# Reading an antibody interface on a bacterial YlxR family protein

The starting design is an antibody Fv that sits across the loops and a helix of a bacterial YlxR family protein. Every structure and binding outcome here is a prediction from a modelled interface, not a measurement.

Target: MLENYKKIERLCIVCRKKKSKGDLIRITRTPDGLVKIDLFKKLPGRGAYICSTIDCISKLKREDSLAYALKTKINREQFAEIKRELESLLERGDVKGESL

Starting design: VH: QVQLVESGAEVKKPGSSVKVSCKASGGSLNYYAISWVRQAPGRGLEWMGRFFPIYGMANYAQNFPGRVTITADKSTSTVYMELRSLTSDDTAVYYCARDGYVRGLDVWGQGTMVTVSS VL: AIRMTQSPSTLSASVGDRVTITCRASQTIIRFLAWYQQKPGKAPKLLIYDASRLQSGVPSRFSGSGSGTEFTLTISSLQPDDFATYYCQQYRQPKPYTFGQGTRLEIK

In silico complex, binder last:
């Protein structure tokens, strides 16, 4: 009988599917109120998780997905920058921070 | 607007160490990586390593095996680079730079001249 | 390590000229390429990131292009303030991050 050890899963805020934390990108609202991509999943603050796929990243919405999950306001310029950074990380292949 | 302010110029003897500081003005470094880049007189740019203060993680260039340590004091938004076992080949200007991940090195300190001579 | 090679090493040009500096990576860096300007005695200044995106506050006469292994920096109409040394840099892999050797842009 094989067991899955250290199976830490989170819901993607877009597709609502459970995935291993390693297959998701974390976005955090820090205690200082900054909304940042958390490359190594260790930053303090409230976290939201999204699949490292173009399907989920392209469907990410400012209010209904990200702002809701982080319980904070996110203006359009801030959101556009976050979405751009997510796309860049996907293209770079740095979802797990291994190339960083 | 964030500015990076480095410690002053240093004159060192061979075999000694130098520790350069890099402090944020107008913001915090705690949520960013900081790279160190040096430039010998009349030469190009050489990346030395980077440090993520909040993660406690570093990457060091292989050209400096065991000679470079980068540390931070998060409470003061200050990053330090220590270079040990100095030789005359280490004479250079040492820059700190904020690493914007997907944005390159987007903010630079003014540079610290380190001169190593007998 | 990913080697970055710039050409030319020195470029002479006049105010008003269009100039192009090239940068070649020894392996793909996708679009994780930055361009920096450096004047004597000063720190480098970021001009372009992500191969083609203009850093805030940089004049629109600067532009970047390319992907994979071949990249260019173009200055559409040289100004006196543009005479400097230019460096490309890959930031795909910190093993280590690497710079091109530089291109010194001189007044003709």

Numbering is sequential along each chain, and binder residues are marked heavy or light. Heavy Y31 lies against target T30, D32 and K36, while heavy F52, I54, Y55 and M57 cover the target loop around F40 and L43. Heavy V102, heavy R103 and the light chain meet the target helix from E81 to R92. Each step mutates the baseline, the best design so far.

## The loop patch and the helix face

Step 1. How does heavy Y55→D + light Y97→D change affinity for the target?

Prediction: It probably lowers it sharply, and the baseline stays. Heavy Y55 lies against target F40, K42 and L43 and hydrogen-bonds to D38, whereas light Y97 only grazes target R92. The variant has no reliable pose. Aspartate may be repelled by target D38, but neither mutation is tested alone.

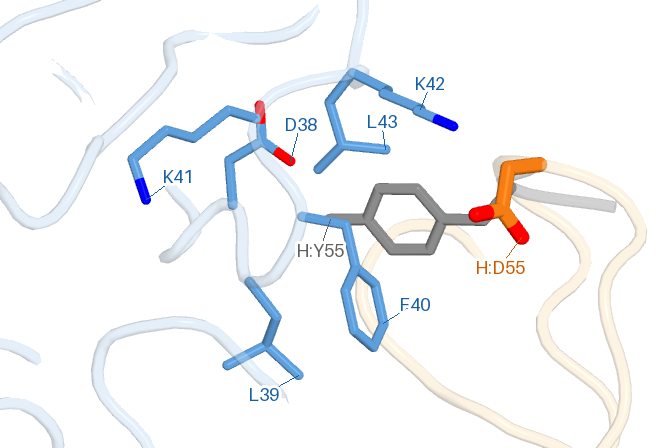
Heavy Y55→D is overlaid on the earlier pose near target D38, F40 and K42, with the old side chain gray, the new one orange and the target blue. These views use one predicted model apiece and draw its polar contacts as dashes; the discussion ignores those that don't recur across predictions.

Step 2. Could heavy A33→F + light Y49→K + light R92→I give the binder a tighter hold?

Prediction: Yes, a tighter hold is expected, and all three mutations enter the baseline. Heavy F33 makes no steady contact, light K49 grazes target E81, and light position 92 loses its backbone hydrogen bond to target R92. Elsewhere, salt bridges appear from heavy R103 to target E85 and from light R53 to target E81. Removing a positive charge beside target R92 may also help.

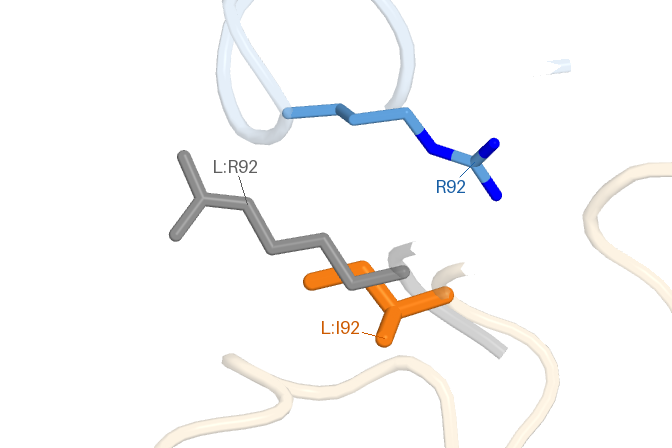
Light R92→I is shown beside target R92.

Step 3. Does light F32→A + light R53→Y damage binding?

Prediction: It doesn't; modelled binding improves, and both mutations are kept. Light A32 gives up most of the ring's contact with target R92. Light Y53 loses the arginine's salt bridge to target E81 but still rests on target R84, now without a like charge. That relief plausibly outweighs the losses, although light K49 now sits near target R84.

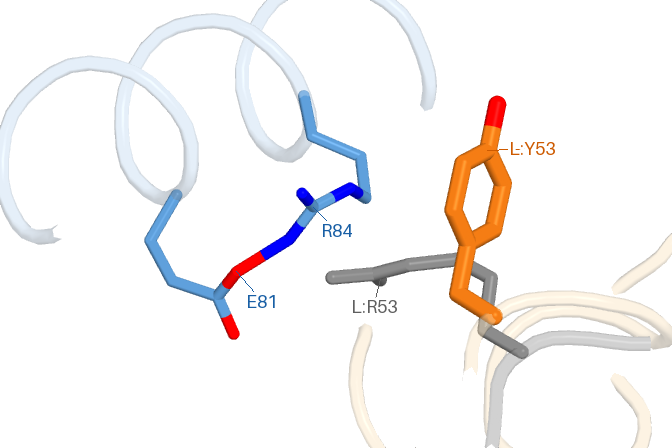
Light R53→Y is shown with target E81 and R84.

Step 4. Does the heavy Y55→G + heavy Y101→L + light D50→R variant enhance binding?

Prediction: No, computed binding is about the same, so the baseline stands. Heavy G55 loses the tyrosine's hydrogen bonds and loop packing. Heavy L101 makes only glancing contacts where tyrosine lay against target L39, L89 and L100 and hydrogen-bonded to D94. Light position 50, previously marginal, gains packing with target E87 and S88 and a salt bridge to E91, which may compensate.

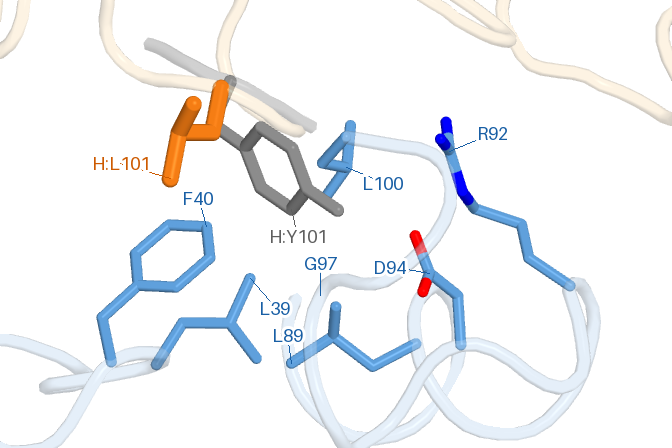
Heavy Y101→L is shown among target L39, L89, D94 and L100.

## The light chain around target R92

Step 5. Does light Y91→D + light Q93→F improve binding?

Prediction: No, modelled binding worsens, and neither is kept. Light D91 turns a faint contact with target R92 into a salt bridge and backbone hydrogen bond, and light F93 newly reaches target F40 and L100. The cost may lie elsewhere: heavy Y31 and I54 lose packing with target K36 and L43 respectively, and heavy Y55 trades its bond to target D38 for bonds to the loop backbone.

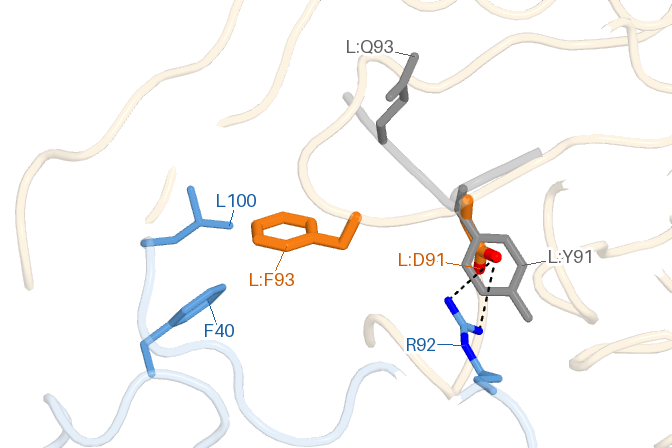
Light Q93→F + light Y91→D is shown with target F40, R92 and L100, the old binder overlaid on the new pose.

Step 6. How does light I30→W + light I92→L change affinity?

Prediction: It probably lowers it, leaving the baseline unchanged. Light W30 touches target E91 and R92, and light L92 touches target R92, just as the isoleucines do. The contacts do not explain the decline.

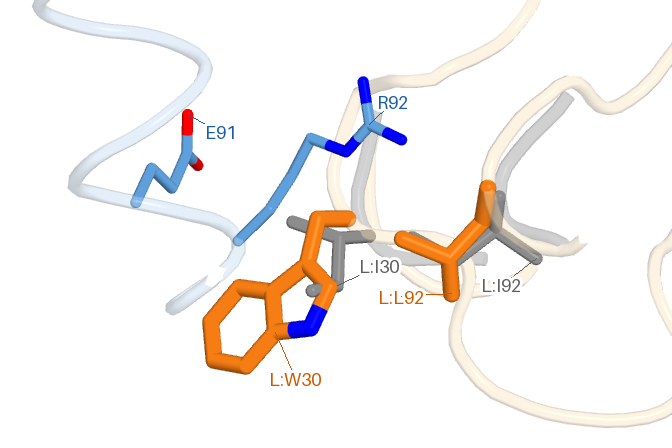
Light I30→W + light I92→L is shown with target E91 and R92.

## The heavy-chain tyrosines and their surroundings

Step 7. Could heavy Y31→R + heavy N59→S tighten the hold?

Prediction: No, a much looser hold is expected, and the pair is dropped. Heavy Y31 nestles among target T30, D32, L34, K36 and P44, hydrogen-bonding to D32 and, through its backbone, to K36. Arginine retains only target L34, and the pose shifts. Heavy position 59 is peripheral before and after, so the lost ring is the likelier cause.

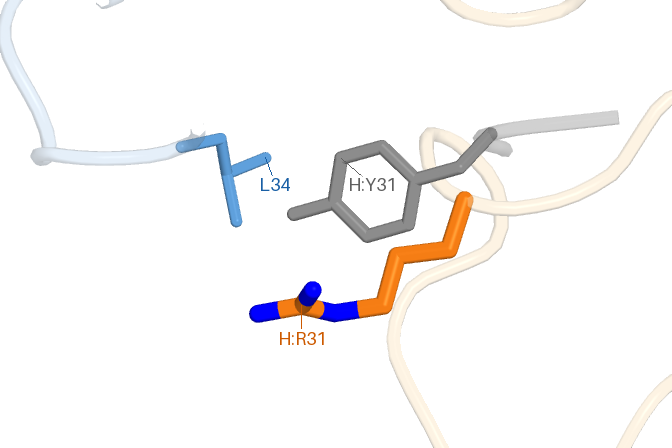
Heavy Y31→R is shown beside target L34, the old binder overlaid on the new pose.

Step 8. Does heavy Y31→S + heavy G100→V + light Y91→S damage binding?

Prediction: It does; computed binding suffers greatly, and the baseline stays. Heavy S31 keeps only the backbone bond to target K36. Heavy V100 skims target E81 and E85, where glycine had no steady contact, and light S91 gains hydrogen bonds to target R92. These gains apparently cannot replace the broad surface of heavy Y31.

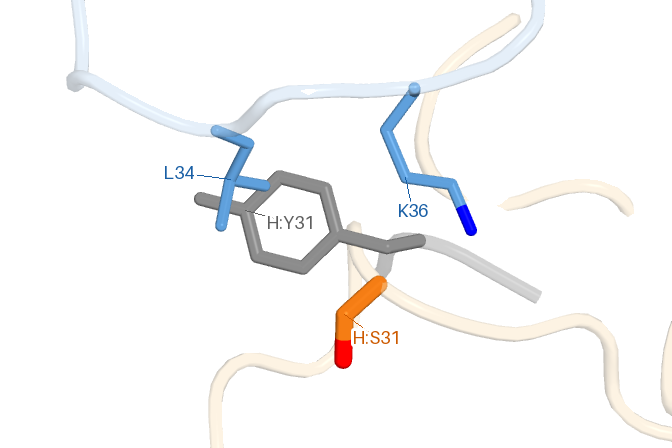
Heavy Y31→S is shown with target L34 and K36, the old binder overlaid on the new pose.

Step 9. Does the heavy Y31→A + heavy Y101→R variant enhance binding?

Prediction: No, it greatly reduces modelled binding and is discarded. No dependable pose emerges, so the new contacts are unknown. Alanine is probably too small for the heavy Y31 site, and arginine may be a poor match for the target leucines around heavy Y101.

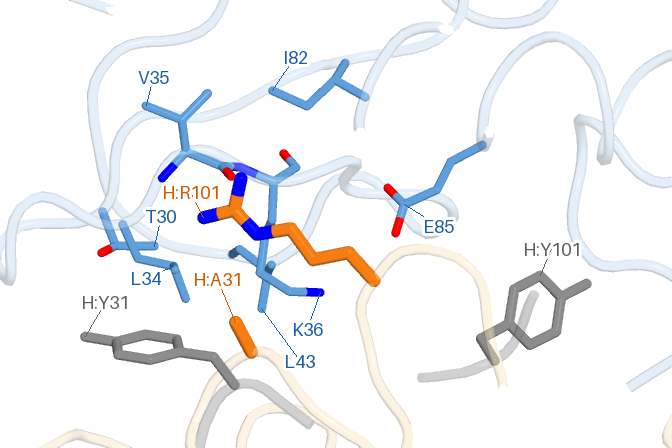
Heavy Y101→R + heavy Y31→A is overlaid on the earlier pose near target T30, L34, K36 and E85.

Step 10. Does heavy R50→L + heavy Y55→R + light A32→Y improve binding?

Prediction: No, expected binding is far worse, and nothing carries forward. Heavy R50 and light A32 only brush the target in the baseline, while heavy Y55 is well engaged. Arginine there could be repelled by target K42, but without a trustworthy pose this remains a guess.

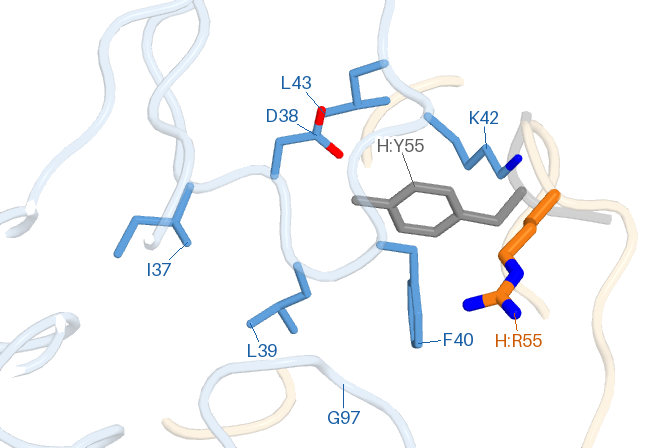
Heavy Y55→R is shown with target D38, F40, K42 and L43.

Step 11. How does heavy Y31→S + light I92→K change affinity?

Prediction: It probably lowers it sharply, so the baseline holds. Of the tyrosine's partners, heavy S31 keeps only target K36. Light K92 loses the isoleucine's contact with target R92, perhaps through charge repulsion, and merely grazes target S99. Heavy R103 also loses its salt bridge to target E85.

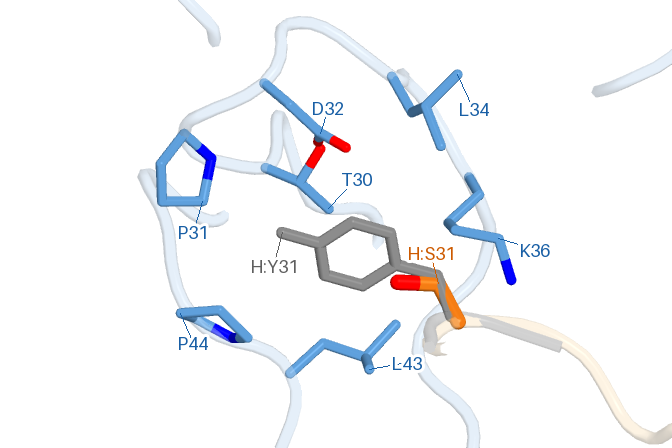
Heavy Y31→S is shown among target T30, D32, L34, K36 and P44.

Step 12. Could heavy Y55→L + heavy Y101→R give a tighter hold?

Prediction: No, the modelled hold is much looser, and both are dropped. Heavy L55 still meets target F40 and K42 but loses L43 and the hydrogen bonds. Heavy R101 keeps target L39 while losing L89, L100 and the bond to D94. Neither replacement offers a flat ring tipped with a hydroxyl, and either could contribute.

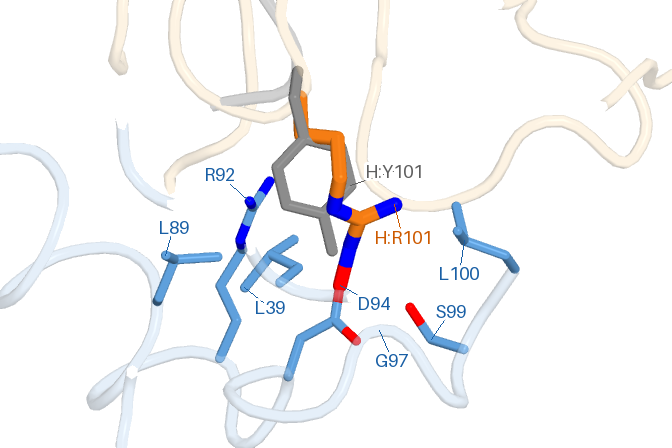
Heavy Y101→R is shown with target L39, L89, D94 and L100.

Step 13. Does heavy Y31→P + heavy Y55→H + light D50→T damage binding?

Prediction: It does; computed binding suffers badly, and the baseline remains. Both well-engaged tyrosines are replaced, along with an aspartate that lightly touches target R84 and S88. Proline may also distort the heavy-chain loop, though the variant cannot be placed with confidence.

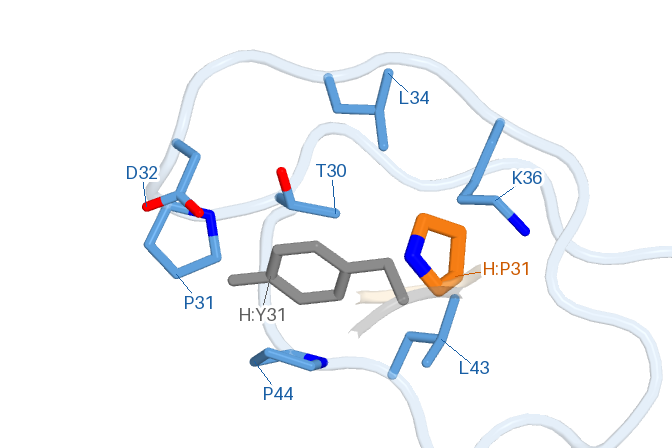
Heavy Y31→P is overlaid on the earlier pose near target T30, D32, L34 and K36.

## Charged residues across the site

Step 14. Does the heavy Y55→E + heavy R103→K + light Y53→Q variant enhance binding?

Prediction: No, it reduces expected binding and is set aside. Heavy E55 keeps only target K42. Heavy K103 bridges to target E85 alone, whereas arginine's broader charged group also reaches E81. Light Q53 stays against target R84 and adds a hydrogen bond, apparently too little to compensate.

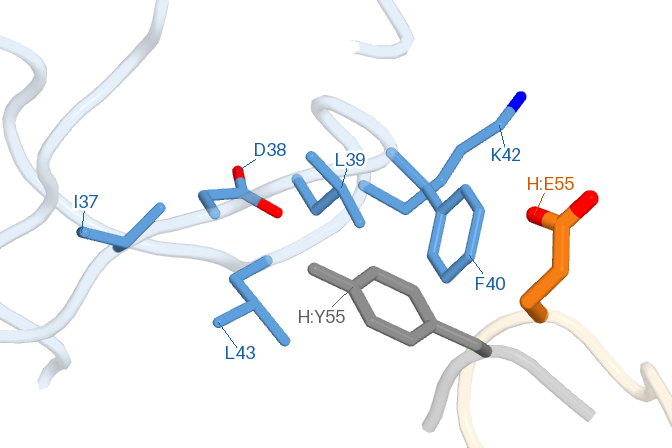
Heavy Y55→E is shown with target D38, F40, K42 and L43.

Step 15. Does heavy G100→D + light I30→K + light Y91→D improve binding?

Prediction: Yes, modelled binding improves, and this becomes the baseline. Heavy D100 adds a salt bridge to target K36, despite lying near target E85. Light K30 gives up packing with target E91, stays against R92 and hydrogen-bonds to its backbone. Light D91 again gains a salt bridge and backbone bond to target R92. These polar pairings plausibly act together, since light D91 does not bring improvement in step 5.

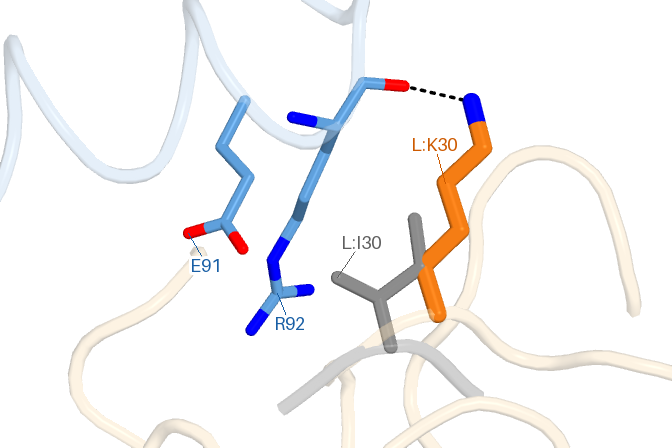
Light I30→K is shown with target E91 and R92.

## The whole interface

The best design combines steps 2, 3 and 15. It has a confidently modelled interface and is predicted to bind far better than the start.

Final design: VH: QVQLVESGAEVKKPGSSVKVSCKASGGSLNYYFISWVRQAPGRGLEWMGRFFPIYGMANYAQNFPGRVTITADKSTSTVYMELRSLTSDDTAVYYCARDDYVRGLDVWGQGTMVTVSS VL: AIRMTQSPSTLSASVGDRVTITCRASQTIKRALAWYQQKPGKAPKLLIKDASYLQSGVPSRFSGSGSGTEFTLTISSLQPDDFATYYCQQDIQPKPYTFGQGTRLEIK

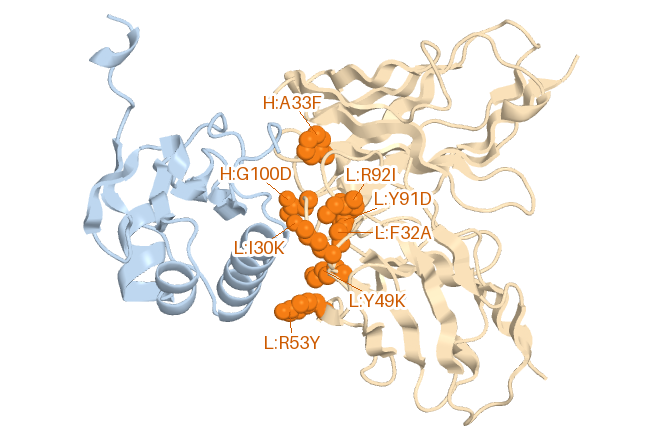
The final complex shows the target in pale blue and the binder in pale orange, with side chains that differ from the start as orange spheres.

The predictions favor aromatic side chains on the target's strands and loops. Tyrosine at heavy 31 has the strongest case, because every variant replacing it fares far worse, though always alongside other mutations. Tyrosine also suits heavy 55, against target F40 and K42, and heavy 101, against target L39, L89 and D94. The only variant that loses these two without a predicted penalty also gains contacts through light R50.

Elsewhere, the predictions favor complementary charge. Heavy R103 pairs with target E81 and E85, light K49 with target E81, and heavy D100 with target K36. Light D50 and D91 pair with target R92, whose backbone meets light K30. Uncharged side chains appear to suit light 53 and 92, beside the target's arginines.

The predictions argue against removing the heavy Y31 ring, placing charge at heavy 55 or arginine at heavy 101, and restoring positive charge at light 92.